The starting design is a helical minibinder of 91 residues, set against the bacterial putative septation protein SpoVG. Its sixth helix lies across the target's strands and reaches a neighboring helix, with support mainly from its first, fourth and fifth helices. All structures and binding effects described here are computed predictions, not measurements.

Target sequence: MQITDVKIRKVATEGRMKALASITLDHEFVVHDLRIIEGSSGLFVAMPSKRTPEGIFRDIAHPINGEMRQKVEAAVLETYSNMDVEILDPQHVSYGTHE

Starting binder sequence: SRAIEEAVFKRLGLTKEEKKLVRALMRFYRSKGMSAKEYAKKHGVEYSGRELAGYILKEFAKEDPKLAKKAKKSEVVQEAFKVIMEALMQQ

Predicted starting complex, target first:
Amino acid sequence: MQITDVKIRKVATEGRMKALASITLDHEFVVHDLRIIEGSSGLFVAMPSKRTPEGIFRDIAHPINGEMRQKVEAAVLETYSNMDVEILDPQHVSYGTHE
Amino acid sequence: SRAIEEAVFKRLGLTKEEKKLVRALMRFYRSKGMSAKEYAKKHGVEYSGRELAGYILKEFAKEDPKLAKKAKKSEVVQEAFKVIMEALMQQ
Repeated sequence: MQITDVKIRKVATEGRMKALASITLDHEFVVHDLRIIEGSSGLFVAMPSKRTPEGIFRDIAHPINGEMRQKVEAAVLETYSNMDVEILDPQHVSYGTHE
Repeated sequence: SRAIEEAVFKRLGLTKEEKKLVRALMRFYRSKGMSAKEYAKKHGVEYSGRELAGYILKEFAKEDPKLAKKAKKSEVVQEAFKVIMEALMQQ
């Protein structure tokens, strides 16, 4: 199973969430609302989730093996990295720098 | 198992407080005396260590509601625990 497209939308807010991502699988299936989150020393990708009434962030879509998980994370983070180059210019780059 | 924890802590860049919460969840999981695969099979989540992590947090909340409340407020803590349980499922 191949990731055939990644689209990213940067989030200009405070906090650890830096962007939302959508991935397309085998040109045929789209998963929305993957989140790019900054930990204390690096970025990671969280799967789309709903917060249950008990406070659990329950994934609504996720890889079921480590190989696929690594493919998703690498594709999303590589695309995110390339976007930083594209938006060096205007407004609010913070972290580098949004706002 | 503890090597996996440390690798996830480094990968996700957890703070000292976040590590403390994940370690509390791991202690609770270990007290059950089962492998991740056995626990997942017992609870019908055998293809999803990430779902098992959510189930364990719900059970932990029954035993230690105060610490569980802190873990529930942190997406980073929950993600770290999901990644750990996913890795343990694949051993």

The binder covers the target's hydrophobic Phe44, Ile56 and Phe57 and surrounds them with salt bridges. Each step makes changes to binder residues in the template, meaning the best design so far.

The first step is E51D/E79D. Binder Glu51 forms a salt bridge with target Arg58, and Glu79 rests against target Phe44. The variant scores level with the template and is not kept. Asp51 hardly reaches Arg58, while Asp79 hydrogen-bonds to target Tyr95 but sits near the negative charge of target Asp59. New contacts with the target's tail may offset what the shorter acids give up.

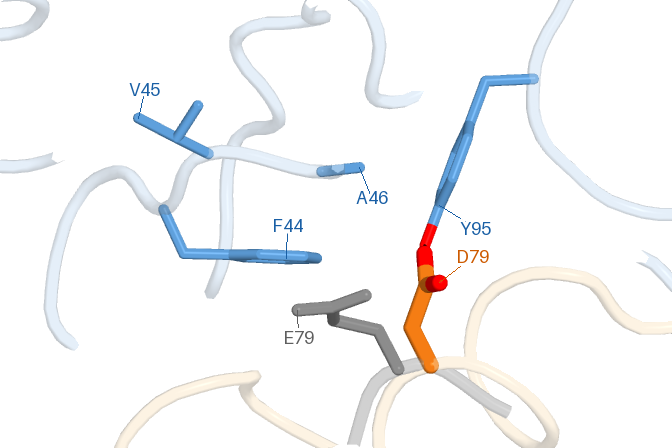
E79D beside target Phe44, Ala46 and Tyr95, with the old side chain gray, the new one orange and target residues blue. In every panel, a dashed line is a polar contact in that particular model; only those that persist from model to model count as bonds in the text.

T15S/Q90N alters loop residue Thr15, which grazes target Arg16 and Ser40, and Gln90, which lies against target Asn65. The calculation has no real preference, so the template stays. Ser15 has no steady partner and Asn90 only brushes target Ile64 through Gly66, suggesting that these edge contacts contribute little.

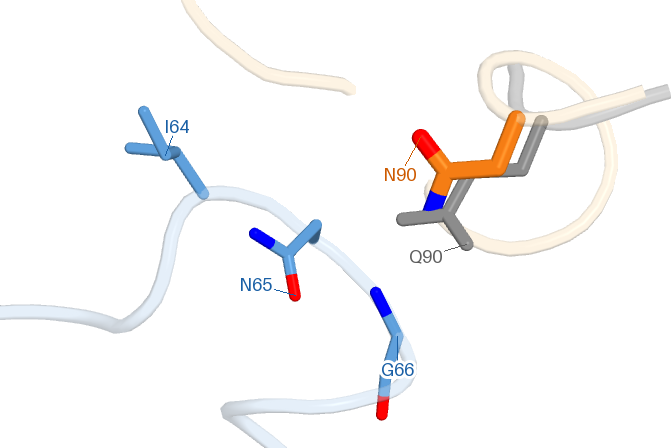
Q90N with target Ile64, Asn65 and Gly66.

In Y47M/L57F, the original Tyr47 sits in a loop without lasting target contact, while Leu57 in helix 4 meets target Ile56. The pair scores below the template. Phe57 of the binder still meets Ile56, and Met47 skims target His62 and Ile64. The contacts offer no clear explanation for the drop.

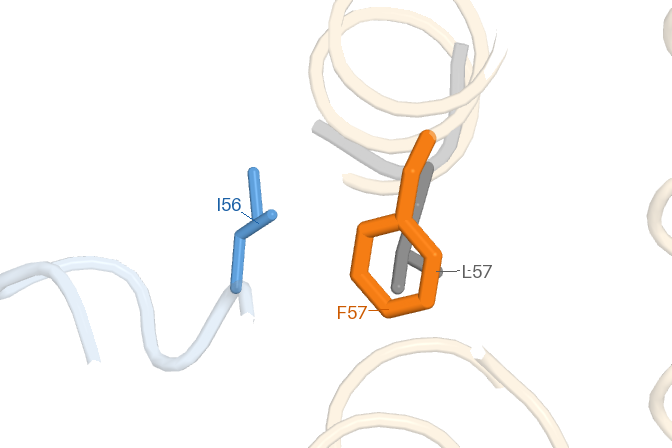
L57F next to target Ile56.

L12W enlarges the helix 1 leucine that leans on target Phe44. Predicted stability is essentially unchanged, and leucine stays. Trp12 keeps the Phe44 contact and makes a backbone hydrogen bond with target Ser40. The site seems to have room for a larger hydrophobic group without rewarding it.

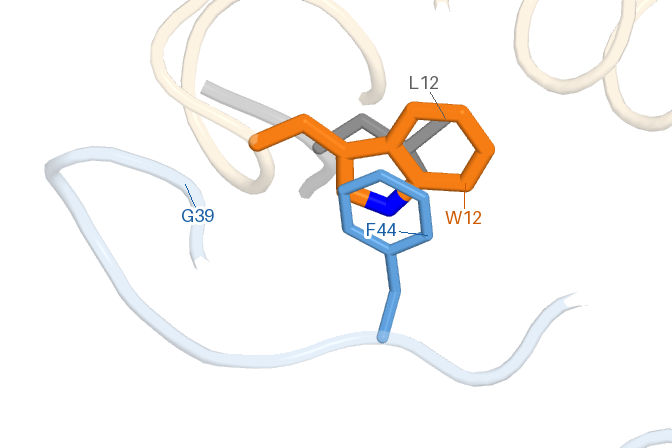
L12W near target Gly39 and Phe44.

R50K/E75D preserves both charges. Binder Arg50 pairs with target Asp59 and touches His62; binder Glu75 pairs with target Arg35 and lies over Ile37 and Phe57. The calculation strongly disfavors the variant and cannot place it reliably. Charge alone appears insufficient: arginine's broad guanidinium group, glutamate's reach, or both may matter.

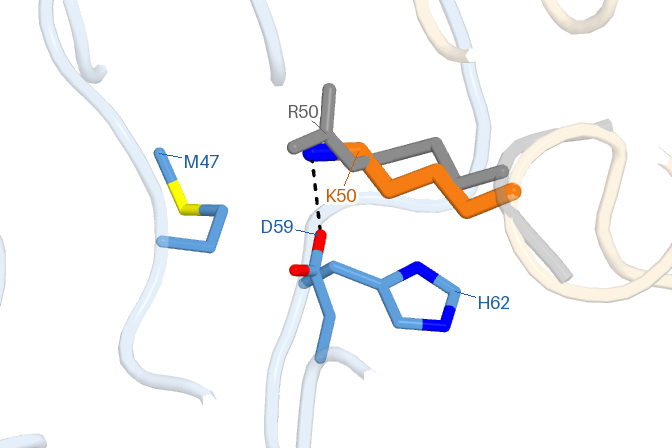
R50K with target Met47, Asp59 and His62.

Next comes S48H/Q78A. Loop residue Ser48 lightly touches target His62, while Gln78 in helix 6 hydrogen-bonds to the backbone of target Gly55 and Phe57. By the model, this design is far less likely to bind, and its position on the target is uncertain. Alanine cannot make glutamine's side-chain hydrogen bonds, a plausible cost, though the larger histidine could also interfere.

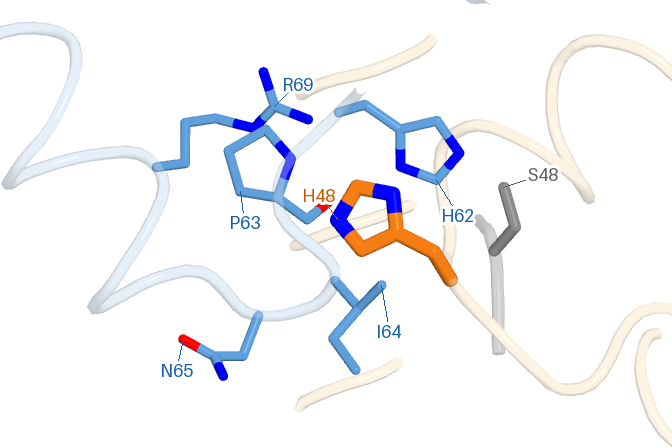
S48H beside target His62, Ile64 and Asn65.

E51F/Q78M puts hydrophobic groups in place of Glu51, the partner of target Arg58, and the same backbone-binding Gln78. It scores far below the template, with no dependable bound arrangement. Methionine is about as long as glutamine but lacks its amide, which again hints that those hydrogen bonds matter. The effect of Phe51 cannot be separated out.

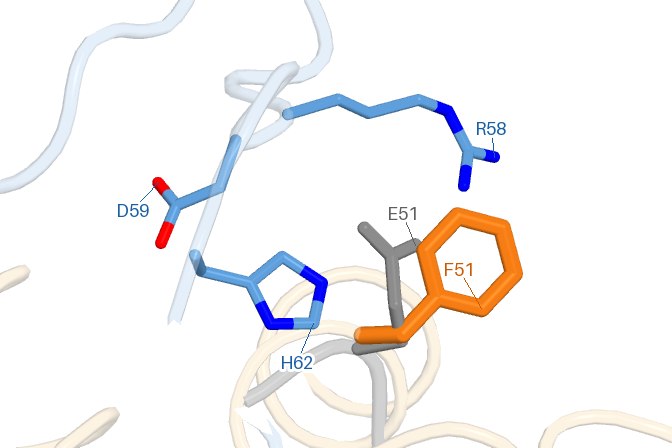
E51F with target Arg58, Asp59 and His62.

L12M/K72M changes Leu12, against target Phe44, and Lys72 in helix 5, which lies along target Glu54 and Gly55 and hydrogen-bonds to the Glu54 backbone. The pair is predicted to stabilize the complex and becomes the template. Met12 stays on Phe44. Met72 loses the Glu54 bond, keeps a backbone hydrogen bond to target Arg51 and reaches target Ile56. Covering that hydrophobic side chain may help, although either methionine could be responsible, and binder Glu86 also gains contact with target Asn65 and Gly66.

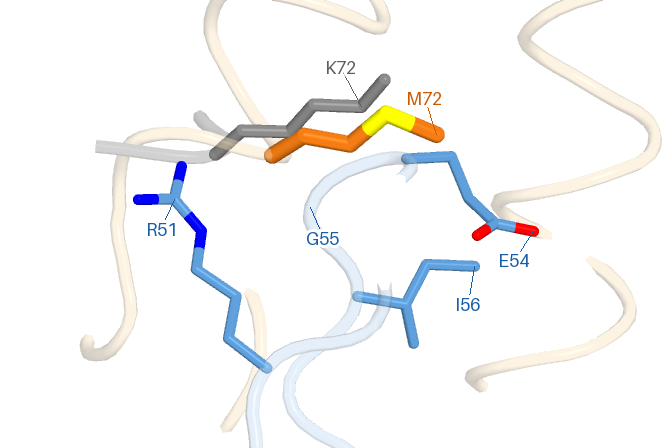
K72M among target Arg51, Glu54, Gly55 and Ile56.

R50Y/E79W introduces aromatic rings at Arg50, which bridges to target Asp59, and Glu79, which now touches target Phe44 and Ala46. The changes are predicted to destabilize the complex greatly, and no trustworthy placement emerges. Loss of the salt bridge or crowding by the rings could account for this.

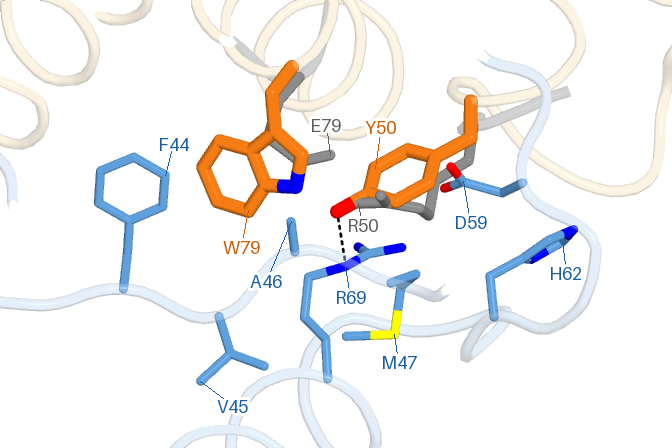
R50Y/E79W with target Phe44, Ala46, Asp59 and His62.

V83R replaces a helix 6 valine that rests against target Arg69. It scores far above the template and is carried forward. Arg83 still lies along Arg69, but adds a salt bridge to target Glu73 and a hydrogen bond to the backbone of target Val45. As the only change, it earns the credit. Its length probably lets it reach polar partners that outweigh the repulsion from Arg69.

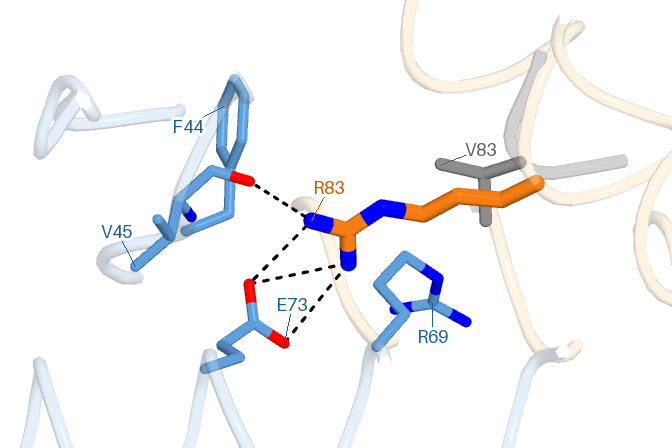
V83R among target Phe44, Val45, Arg69 and Glu73.

M72I puts a branched side chain where Met72 spans target Glu54, Gly55 and Ile56. The design is about as likely to bind, by the model, and methionine is retained. Ile72 keeps the Gly55 and Ile56 contacts, while its links to target Arg51 and Glu54 disappear, as does binder Glu51's salt bridge. Hydrophobic cover may matter more here than exact shape.

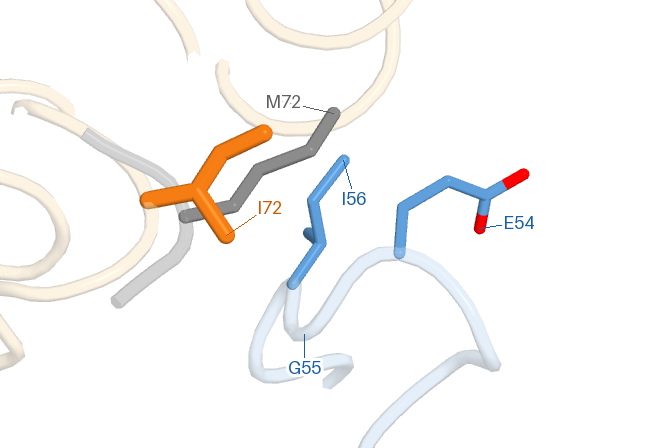
M72I beside target Glu54, Gly55 and Ile56.

E51K/E75G replaces two acids: Glu51, paired with target Arg58, and Glu75, paired with target Arg35 above Ile37 and Phe57. The result is heavily disfavored by the calculation. Both salt bridges vanish, leaving Lys51 just grazing target His62 and Gly75 scarcely meeting Phe57. Glycine removes side-chain packing and tends to weaken helices, while lysine may be repelled by Arg58.

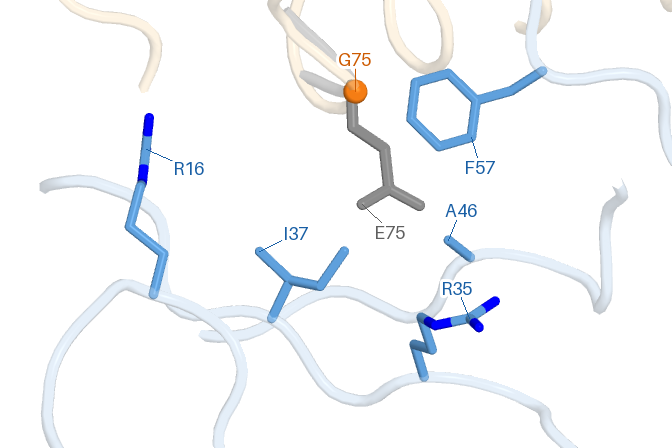
E75G with target Arg35, Ile37 and Phe57.

E75D/E86L shortens that same partner of target Arg35 and replaces Glu86, which bridges to target Arg69 and touches Asn65 and Gly66. The variant falls far below the template in the calculation. Asp75 keeps its salt bridge but no longer reaches target Ile37, and Leu86 finds no stable contact. Either loss could loosen the hold of helix 6.

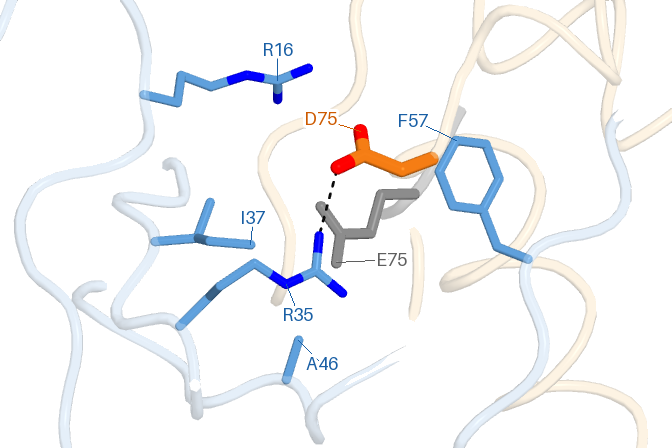
E75D near target Arg35, Ile37 and Phe57.

G54Y/E75I adds a ring at binder Gly54, which has only faint contact with target Ile56, and again replaces Glu75 opposite target Arg35. This design is less likely to bind, by the model. Tyr54 meets target Ile56 and Arg58 and hydrogen-bonds to the Asp59 backbone. Ile75 touches target Arg35 and Phe57, but has neither the salt bridge nor the Ile37 contact. Those losses, with others along helix 6, may outweigh what tyrosine adds.

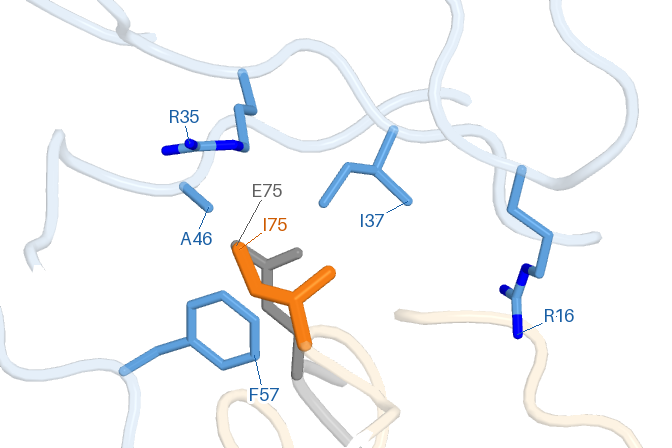
E75I facing target Arg35, Ile37 and Phe57.

In G13T/K82N, the original Gly13 uses its backbone to hydrogen-bond with target Ser40, and Lys82 engages both target Asp59 and the Phe57 backbone. The pair is predicted to destabilize the complex severely, leaving no reliable structure to inspect. Threonine may distort a turn that suits glycine, and asparagine lacks lysine's reach and charge.

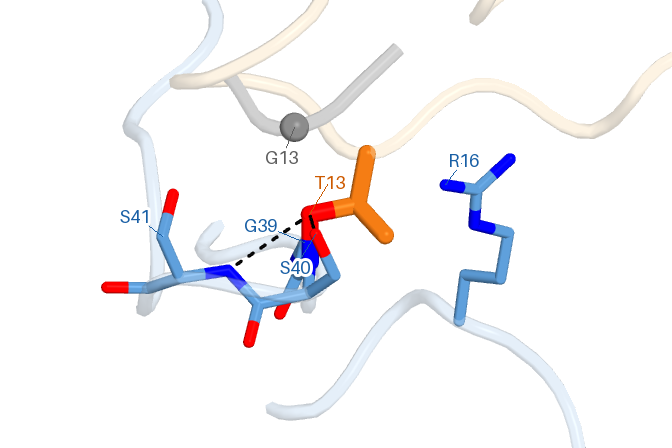
G13T with target Arg16, Gly39, Ser40 and Ser41.

Y47K/E75R places positive charges at Tyr47, now brushing target Ile64, and at Glu75, the salt-bridge partner of target Arg35. The combination is favored by the calculation and becomes the template. Lys47 remains marginal at the interface. Arg75 lies against target Arg35 despite their like charges, covers Ile37 and Phe57, and hydrogen-bonds to target Ser49. Since glycine, aspartate and isoleucine all miss Ile37, reach may count for more than charge here. No step changes position 75 alone, however, and Lys47 may contribute.

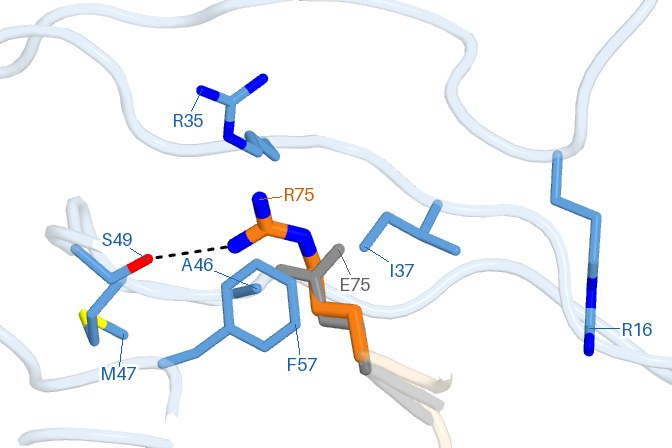
E75R among target Arg35, Ile37, Ser49 and Phe57.

R50F/R83H exchanges two arginines for rings: Arg50, paired with target Asp59, and Arg83, linked to target Glu73 and the Val45 backbone. It scores far below the template. Phe50 touches target Asp59 and Arg69, and His83 touches Arg69, but both salt bridges and the Val45 bond are gone. Relieving repulsion near Arg69 apparently cannot repay those losses.

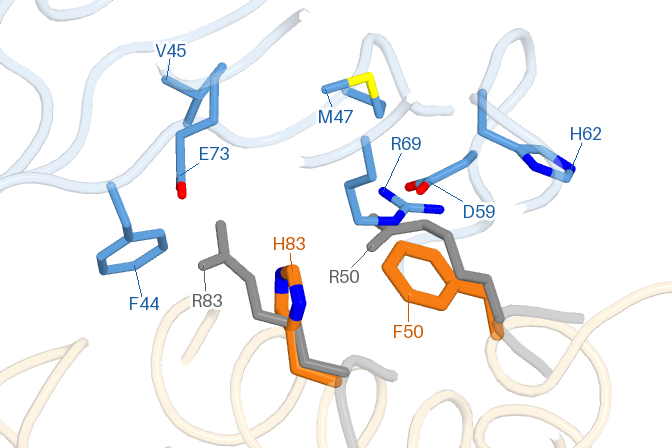
R50F/R83H with target Val45, Asp59, Arg69 and Glu73.

The best design overall carries L12M/Y47K/K72M/E75R/V83R. It scores far above the starting design, and its interface is predicted with confidence.

Final binder sequence: SRAIEEAVFKRMGLTKEEKKLVRALMRFYRSKGMSAKEYAKKHGVEKSGRELAGYILKEFAKEDPKLAKKAMKSRVVQEAFKRIMEALMQQ

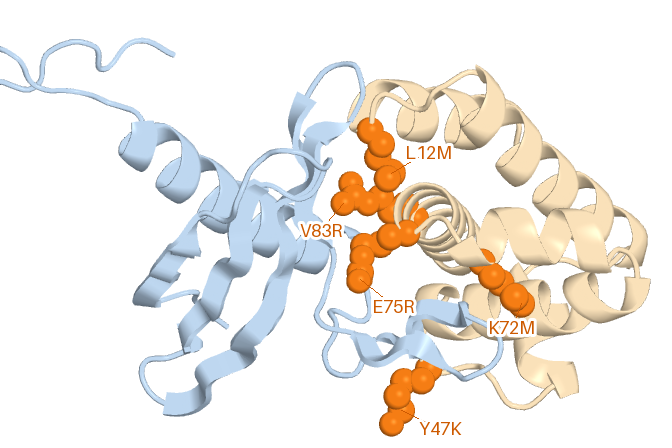
The whole final complex, with the target pale blue, the binder pale orange and side chains that differ from the start as orange spheres.

Against SpoVG, the predictions favor a binder whose sixth helix presents long side chains that both pack and make polar bonds. The clearest case is Arg83, reaching target Glu73 and the Val45 backbone. Paired changes suggest, less directly, a long residue such as arginine at 75 over target Ile37 and Phe57, glutamine at 78 for the target's exposed strand backbone, Arg50 and Lys82 around target Asp59, and Glu86 opposite target Arg69. On the flanks, the model accepts hydrophobic side chains at binder position 12 against target Phe44 and at 72 against target Ile56, with Gly13 kept beside target Ser40.

The predictions argue against shortening the central side chains, trading the arginines at 50 and 83 for rings, or assuming that a substitution is safe because it preserves charge. They tolerate a nearby like charge where the side chain also packs well and finds a hydrogen-bonding partner.